A helical protein surface that mixes oily leucines and isoleucines with amides and charged groups poses a chemical problem: a binder must cover the hydrocarbon without leaving buried polar atoms short of partners. The target here is a YscG family type III secretion protein from Shewanella, and the binder is an antibody Fv. Every structure and outcome below is computed, and none rests on a binding measurement.

The target sequence is: MNELSFQQQAALTAKLFRLGNEPEASQQLIQCLNILEQNHKNILSSVQMQQTIGLALQAQENQDWLGLADYLEYEMVALIHS

The starting Fv is: VH: QVQLVQSGAEVKKPGSSVKVSCKASGYGVGLGTAHWVRQAPGQGLEWMGWIQPYSGNTQYNEKFKGRVTITADKSTSTAYMELSSLRSEDTAVYYCARLRLLVMYWGQGTTVTVSS VL: DIQMTQSPSSLSASVGDRVTITCKASQNINGLLAWYQQKPGKAPKSLISSASNLQSGVPSRFSGSGSGTDFTLTISSLQPEDFATYFCQQQYSDTYTFGQGTKVEIK

Predicted starting complex, target first:
Amino acid sequence: MNELSFQQQAALTAKLFRLGNEPEASQQLIQCLNILEQNHKNILSSVQMQQTIGLALQAQENQDWLGLADYLEYEMVALIHS
Amino acid sequence: QVQLVQSGAEVKKPGSSVKVSCKASGYGVGLGTAHWVRQAPGQGLEWMGWIQPYSGNTQYNEKFKGRVTITADKSTSTAYMELSSLRSEDTAVYYCARLRLLVMYWGQGTTVTVSS
Amino acid sequence: DIQMTQSPSSLSASVGDRVTITCKASQNINGLLAWYQQKPGKAPKSLISSASNLQSGVPSRFSGSGSGTDFTLTISSLQPEDFATYFCQQQYSDTYTFGQGTKVEIK
Repeated sequence: MNELSFQQQAALTAKLFRLGNEPEASQQLIQCLNILEQNHKNILSSVQMQQTIGLALQAQENQDWLGLADYLEYEMVALIHS
Repeated sequence: QVQLVQSGAEVKKPGSSVKVSCKASGYGVGLGTAHWVRQAPGQGLEWMGWIQPYSGNTQYNEKFKGRVTITADKSTSTAYMELSSLRSEDTAVYYCARLRLLVMYWGQGTTVTVSS
Repeated sequence: DIQMTQSPSSLSASVGDRVTITCKASQNINGLLAWYQQKPGKAPKSLISSASNLQSGVPSRFSGSGSGTDFTLTISSLQPEDFATYFCQQQYSDTYTFGQGTKVEIK
């Protein structure tokens, strides 16, 4: 019933990345993407969000966990609230 | 990358039920939304419904409401579609698909033949 | 449900032709429109997301355009491997309806 907002889920995920718990953080990242798909399709389709998601996934591939956390909690959240 | 493997072909009698499975592998896809789409011989694609495995939320095409049930098992990354009260018109290929970042990735399809 | 109407239902074309397929939604779908290619006996393949975003590995001769209710898939110079059925799908509402398909055949 009470699904987390994107902001809440992103904050949880970012915290886990910053604390070095990459296995749990990576799992929670998938839920961030699920929330975007279900509740924020119009923003998800925007050029800015697609570019930011691309940078976040690149950060994940490069193991830049702090950069990934910032993309989630700050960049993507800002786009949703714009 | 994303791989979706569906259960094998089924031959069913009218009035029975069929349950098709779809196992996702790679990159945690089993927690993403799973869709079911069917295609009768020589016909187009018909969206049947989706499930979000994490929340358990579902949505169904009104045409199938009451006959279709979509479920998921998060621990095995497997989604299921069960269609009851089968008729010959339900003969089709049943596809599962996963939507990721507005892109649909498809399973190989499962042929269900309903004949007396 | 959002109804998706494709035209034409089928067309005949020659290698090298410019092919245009249209898809019309019964209401504004905010550009949340995907295009798929399907060859006989195969699962659909994603070509374009969000009306105009070409998927990785899809040849540049494919392009998508449109907004609001009216969308177009264009193949600038048809190749032998492009003879297939093409479907649009809206992804705006929770019911994800498809167009009826457009079969592209050899003339």

Numbering runs sequentially along each chain. Binder residues are marked VH or VL, and unmarked residues belong to the target. Each mutant is compared with the parent sequence, meaning the best design so far.

VL Gly31 has no steady contact, while VL Leu32 rests against Lys41. Is predicted binding weaker or stronger with VL Gly31Lys and VL Leu32Val?

Stronger, and this mutant becomes the parent sequence. The valine still packs on Lys41 and the new lysine grazes Ser45. Hydrogen bonds form from VH Gln52 to Asn34 and from VL Asn30 to Asn42, while the backbone of VL Tyr92 loses one to Lys41. The smaller valine may let the loop settle closer, though neither mutation is tested alone.

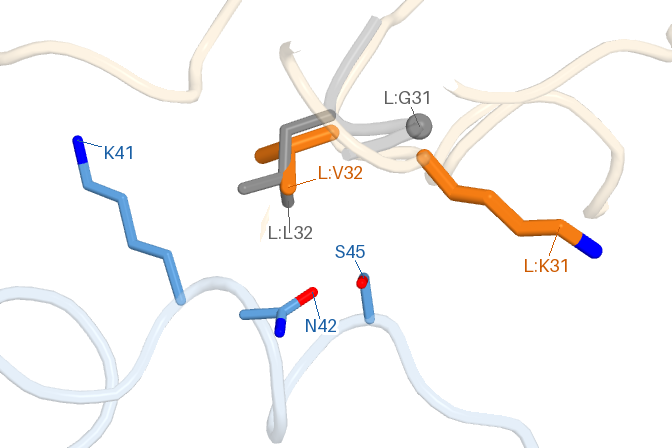
VL Leu32Val and VL Gly31Lys near Lys41, Asn42 and Ser45, with old side chains gray, new ones orange and target residues blue. Throughout, dashed lines are the polar contacts of just the one model drawn; some don't hold up in repeat predictions, and the text doesn't count them.

VH Val29 packs on Leu33 and Leu57, and VL Asn30 bonds to Asn42. VH Arg100 lies against Leu33, hydrogen-bonds to Asn34 and forms a salt bridge with Glu37. Do VH Val29Ala, VH Arg100Leu and VL Asn30Gly raise, lower or preserve modelled binding?

They lower it. The alanine loses steady contact, the leucine only brushes Glu37 and the glycine hardly reaches Asn42. New contacts from neighboring residues apparently cannot repay the lost packing and polar bonds.

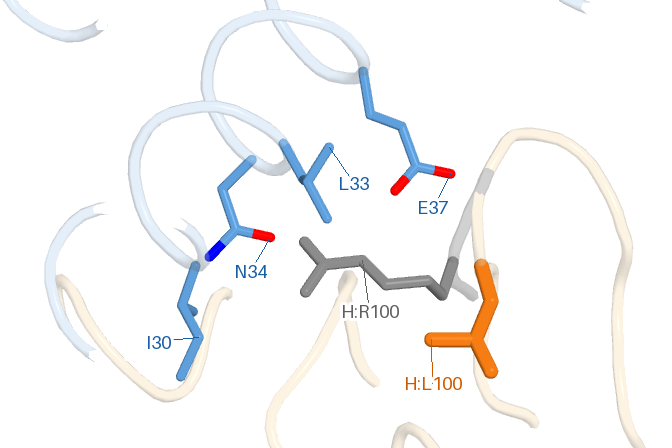
VH Arg100Leu with Ile30, Leu33, Asn34 and Glu37.

VH Gln52 bonds to Asn34, VH Arg100 holds its salt bridge, and VH Met104 has no steady contact. Does a mutant with VH Gln52Ser, VH Arg100Leu and VH Met104Tyr gain or lose predicted affinity?

It loses a great deal. The serine merely skims Gln38, the leucine skims Glu37, and the tyrosine finds no partner. Removing two hydrogen bonds to Asn34 along with the salt bridge is a plausible cause.

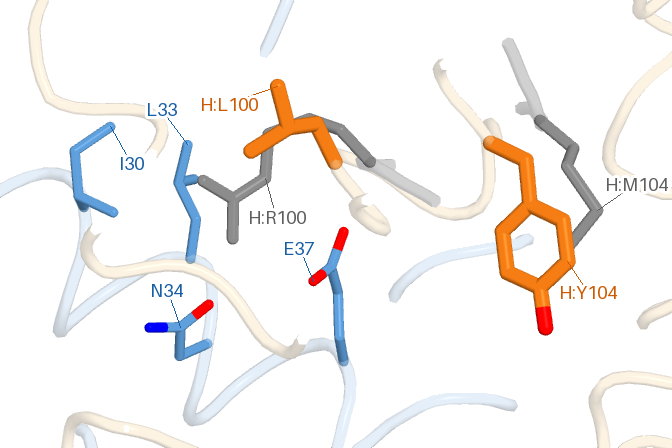
VH Arg100Leu and VH Met104Tyr with Ile30, Leu33, Asn34 and Glu37.

VH Leu99 lightly touches Glu37, the charged partner of VH Arg100. Do VH Leu99Phe and VH Arg100Ser enhance computed affinity?

No, it is greatly diminished. No reliable bound arrangement emerges, so new contacts cannot be read. Serine is too short to replace the arginine's bonds, and the ring may crowd the loop.

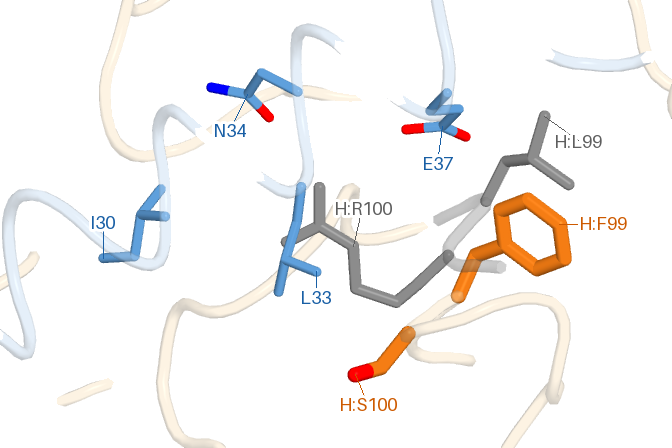
VH Arg100Ser and VH Leu99Phe with Ile30, Leu33, Asn34 and Glu37.

Next to VH Arg100, VH Leu101 packs on Ile53 and bonds to Glu37 through its backbone. Are VH Arg100Lys and VH Leu101Asn bad news for predicted binding?

Yes, very bad news, and the binder's placement becomes uncertain. Keeping a positive charge is not enough here. Lysine offers fewer hydrogen-bond donors than arginine, and asparagine probably suits the oily Ile53 poorly.

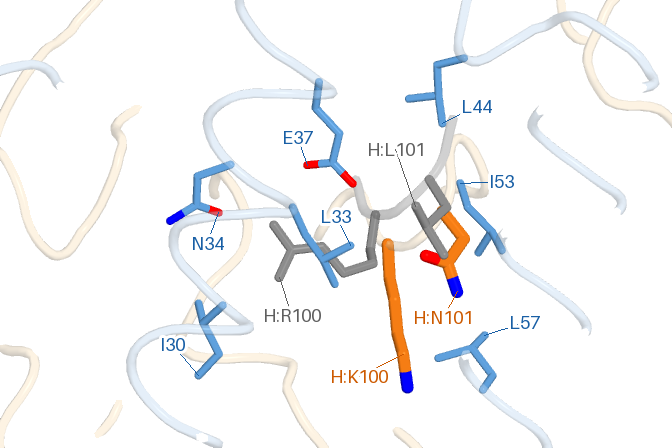
VH Leu101Asn and VH Arg100Lys laid onto the parent's pose, with Leu33, Asn34, Glu37 and Ile53.

VH Leu102 sits on Leu44 and Ser45, and VL Val32 on Lys41. With VH Leu102His and VL Val32Leu, would the binder be expected to lose its grip?

Yes, its modelled grip loosens sharply, leaving no dependable complex. A polar ring may be a poor cover for Leu44, but the return to leucine in VL could also contribute.

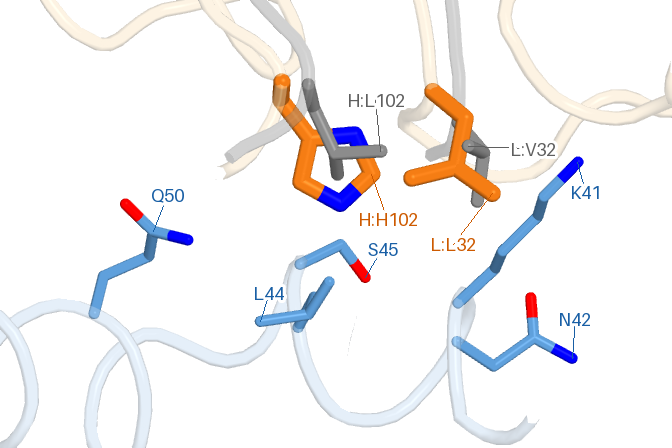
VH Leu102His and VL Val32Leu with Lys41, Asn42, Leu44 and Ser45.

VH Gly28 has no steady contact, whereas VL Asn30 packs against Asn42 and bonds to it. Is predicted binding weaker or stronger with VH Gly28Met and VL Asn30Gly?

Stronger, and both mutations enter the parent sequence. Methionine reaches Leu29 and Ile30, while the glycine gives up Asn42 and VL Ser50 loses a hydrogen bond to Gln50. A flexible nonpolar side chain covering hydrocarbon probably outweighs those losses, since exposed hydrogen bonds must compete with water.

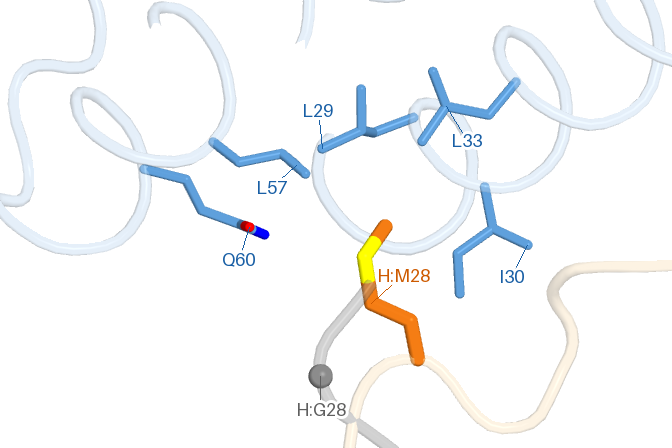
VH Gly28Met with Leu29, Ile30 and Leu33.

VH Leu31 now packs on Leu33, VH Met104 has no steady contact, and VL Val32 grazes Lys41, Asn42 and Ser45. Do VH Leu31Ala, VH Met104Tyr and VL Val32Leu raise, lower or preserve computed binding?

They lower it greatly, and no trustworthy pose remains. Alanine would cover less of Leu33, but both other mutations have already appeared in poor mutants, so the cause stays open.

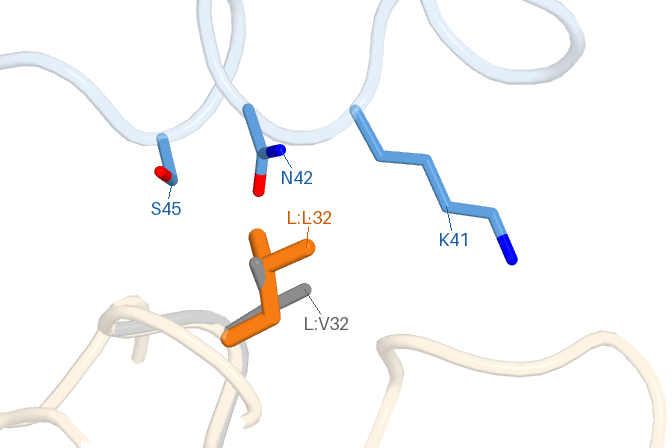
VL Val32Leu laid onto the parent's pose, with Lys41, Asn42 and Ser45.

VH Gly30 bonds through its backbone to Asn34, and VL Asp94 just touches Lys41. VH Leu102 covers Leu44 and Ser45, with a backbone bond to Glu37. Is predicted affinity gained or lost with VH Gly30Ile, VH Leu102Phe and VL Asp94Tyr?

Much is lost, and the model cannot place the binder with confidence. A branched side chain may disturb the glycine's close approach, and tyrosine removes a negative charge near Lys41.

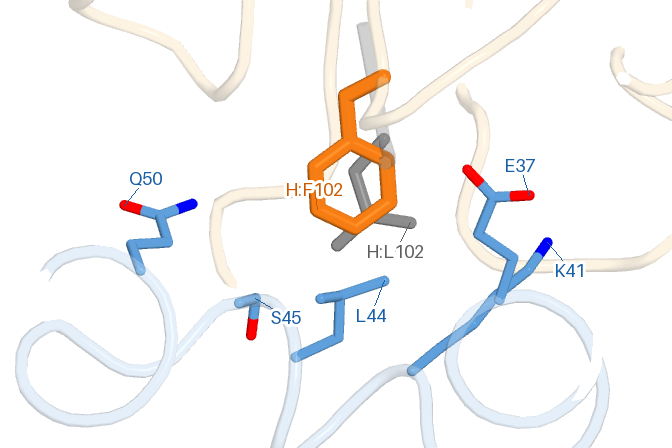
VH Leu102Phe with Glu37, Lys41, Leu44 and Ser45.

In the current parent sequence, VH Arg100 only brushes Glu37. VL Leu33 has no steady contact, and VL Asn53 grazes Gln50. Do VH Arg100Gln, VL Leu33Phe and VL Asn53Arg enhance modelled affinity?

Yes, and all three are carried forward. The longer arginine packs on Gln50, the glutamine still brushes Glu37, and the phenylalanine makes no steady contact. VH Met28 gains Leu33 and VL Val32 gains Asn42, although VH Leu101 loses its backbone bond to Glu37. VH Arg100 was probably replaceable because its salt bridge had already gone. The added packing may explain the gain, but no single mutation can claim it.

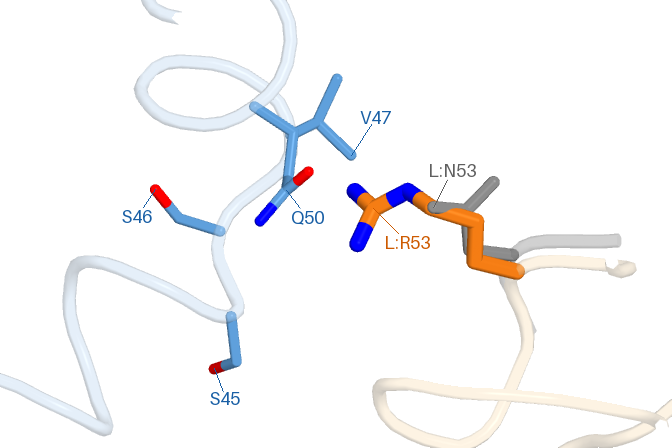
VL Asn53Arg with Ser45, Ser46, Val47 and Gln50.

VH Gly32 makes a backbone hydrogen bond to Asn34, VH Leu102 covers Leu44 and Ser45, and VL Val32 packs on Lys41 and Asn42. Are VH Gly32Arg, VH Leu102Ile and VL Val32His bad news for predicted binding?

Yes, severely so, with no credible pose to inspect. Two small residues at close contacts become larger, so crowding is a reasonable guess.

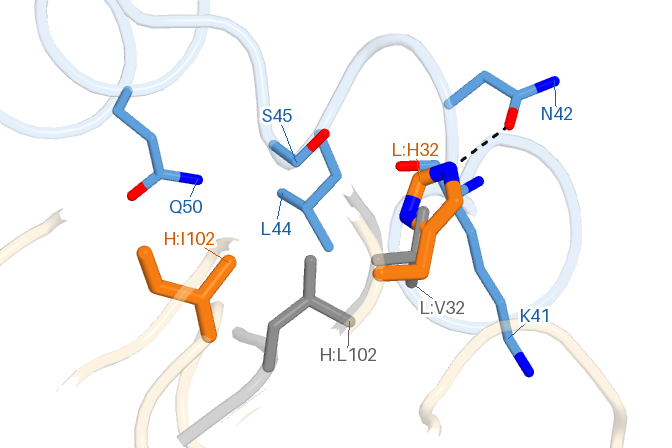
VL Val32His and VH Leu102Ile with Lys41, Asn42, Leu44 and Ser45.

VH Gly32 still bonds to Asn34, and VL Val32 still meets Lys41 and Asn42. Would VH Gly32Ser and VL Val32Leu be expected to loosen the grip?

Yes, and by a large margin in the prediction. The serine only grazes Asn34, and the backbone bond from VH Gly30 disappears too. The leucine keeps Lys41 but no longer packs on Asn42. Even a small side chain may push the VH loop away from the helix, though the two mutations are not separated.

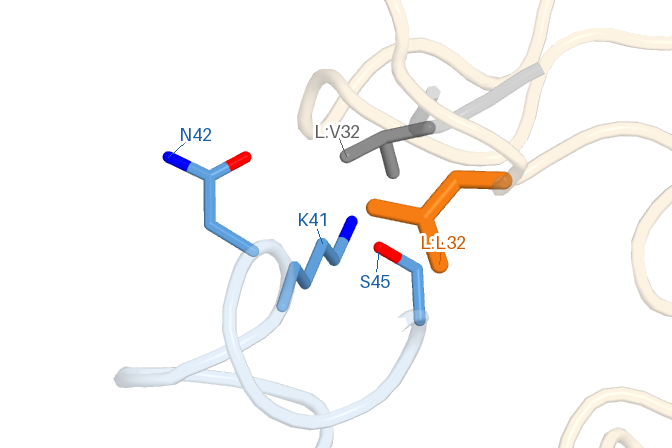
VL Val32Leu with Lys41, Asn42 and Ser45.

VH Tyr54 rests on Gln31, and VL Tyr92 lightly touches Lys41 and Asn42. Is computed binding weaker or stronger with VH Tyr54Asn and VL Tyr92Phe?

Neither, and the parent sequence stays. The asparagine skims Ile30, Gln31 and Asn34, and the phenylalanine keeps the same light contacts. The VH ring and the VL hydroxyl both appear to contribute little.

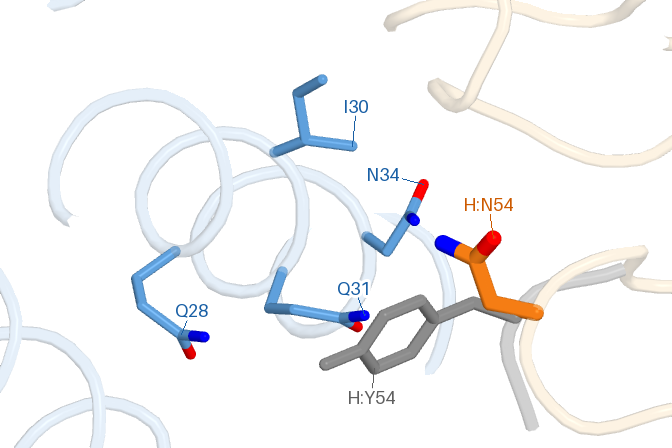
VH Tyr54Asn with Ile30, Gln31 and Asn34.

VH Tyr27 grazes Leu57, VH Gly32 bonds to Asn34, and VL Ile29 grazes Asn42. Do VH Tyr27Leu, VH Gly32Asn and VL Ile29Leu raise, lower or preserve predicted binding?

They lower it sharply. Neither new VH residue holds a steady contact, while the VL leucine still grazes Asn42. VH Leu99, VH Leu101 and VL Ser93 also lose their holds on Glu37, Leu33 and Lys41, respectively. Arginine, serine and asparagine at VH 32 have each accompanied a large drop, suggesting there is little room for a side chain.

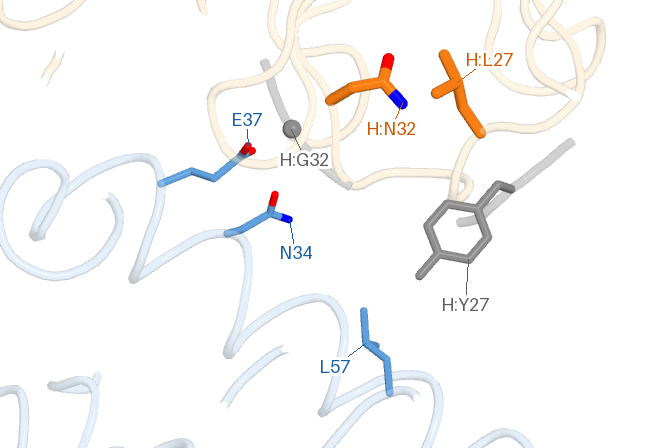
VH Gly32Asn and VH Tyr27Leu with Asn34, Glu37 and Leu57.

VH Leu102 packs on Leu44 and Ser45, and VL Ser50 also lies against Ser45. Do VH Leu102Phe and VL Ser50Arg gain or lose modelled affinity?

They lose it. The phenylalanine keeps both contacts and the arginine adds a hydrogen bond to Gln50, while VH Gln52 packs on Asn34 and Gln38. Yet VH Leu99, VH Leu101 and VL Val32 lose packing on Glu37, Leu33 and Lys41. The extra bulk may prop the central interface apart.

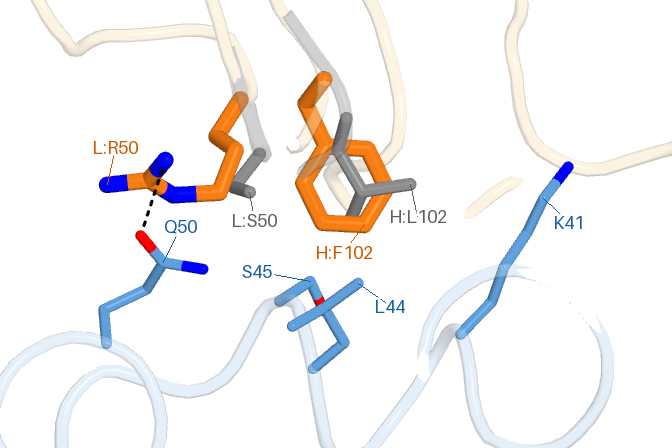
VH Leu102Phe and VL Ser50Arg with Lys41, Leu44, Ser45 and Gln50.

VH Leu99 packs on Glu37, and the backbone of VL Ser93 bonds to Lys41. Do VH Leu99Arg and VL Ser93Thr enhance predicted affinity?

No, it is greatly diminished. The arginine forms a salt bridge with Glu37 but also brings positive charge close to Lys41. The threonine loses the backbone bond to that lysine, and the hydrogen bond from VL Tyr96 goes too. Pairing with one charge seems to upset the network around its neighbor.

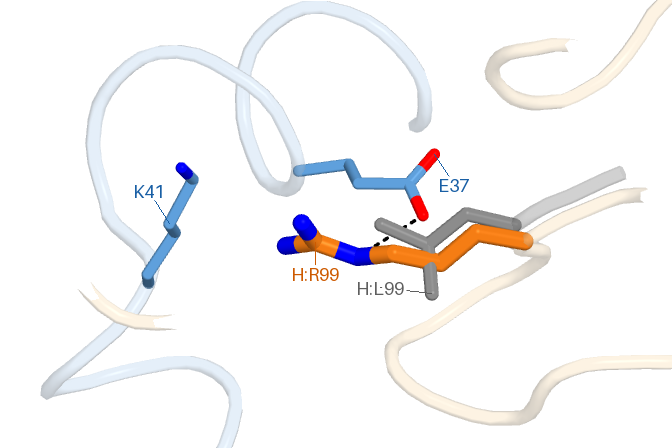
VH Leu99Arg with Glu37 and Lys41.

VH Leu31 covers Leu33, VH Leu102 covers Leu44 and Ser45, and VL Ser93 bonds to Lys41. Are VH Leu31Arg, VH Leu102Tyr and VL Ser93Arg bad news for computed binding?

Yes, very bad news, and no convincing complex forms. Charge against a leucine, a larger ring and an arginine beside a lysine are all plausible causes.

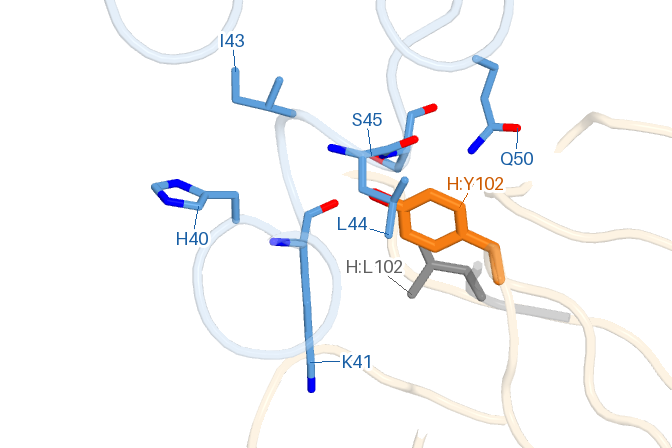
VH Leu102Tyr laid onto the parent's pose, with Lys41, Leu44 and Ser45.

The best design overall carries VH Gly28Met and Arg100Gln, together with VL Asn30Gly, Gly31Lys, Leu32Val, Leu33Phe and Asn53Arg. It is predicted to bind far better than the starting Fv, with a confidently modelled interface.

Its sequence is: VH: QVQLVQSGAEVKKPGSSVKVSCKASGYMVGLGTAHWVRQAPGQGLEWMGWIQPYSGNTQYNEKFKGRVTITADKSTSTAYMELSSLRSEDTAVYYCARLQLLVMYWGQGTTVTVSS VL: DIQMTQSPSSLSASVGDRVTITCKASQNIGKVFAWYQQKPGKAPKSLISSASRLQSGVPSRFSGSGSGTDFTLTISSLQPEDFATYFCQQQYSDTYTFGQGTKVEIK

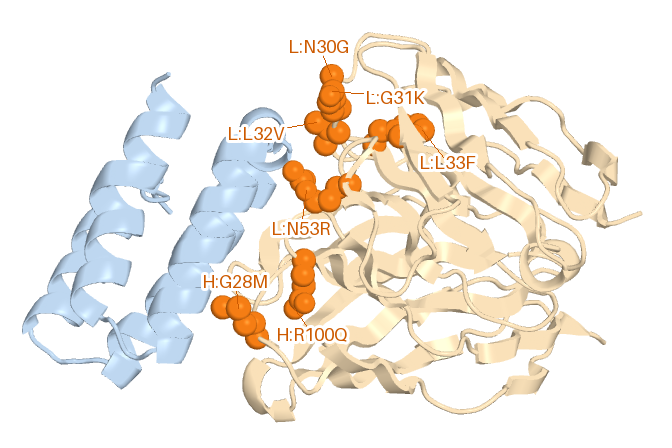
The final complex, with the target pale blue, the binder pale orange and side chains that differ from the start as orange spheres.

The predictions favor nonpolar cover for the target's hydrocarbon: VH Met28 on Ile30 and Leu33, VH Leu31 and VH Leu101 on Leu33, and VH Leu102 on Leu44 and Ser45. Asn34 is best served by the backbones of VH Gly30 and VH Gly32 and the amide of VH Gln52. Lys41 takes hydrogen bonds from VL Tyr96 and the backbones of VL Gln91 and VL Ser93, with the compact VL Val32 alongside. Glu37 is covered by VH Leu99 and needs no salt bridge in the final model, while the small VL Ser50 meets Ser45 and the long VL Arg53 reaches Gln50.

Because the mutations come in groups, the cautions are inferences. The predictions argue against side chains at the two VH glycines, larger residues at VL 32, replacing VH Leu102, stripping polar partners from Asn34, and adding positive charge at VH 99 or VL 93, close to Lys41.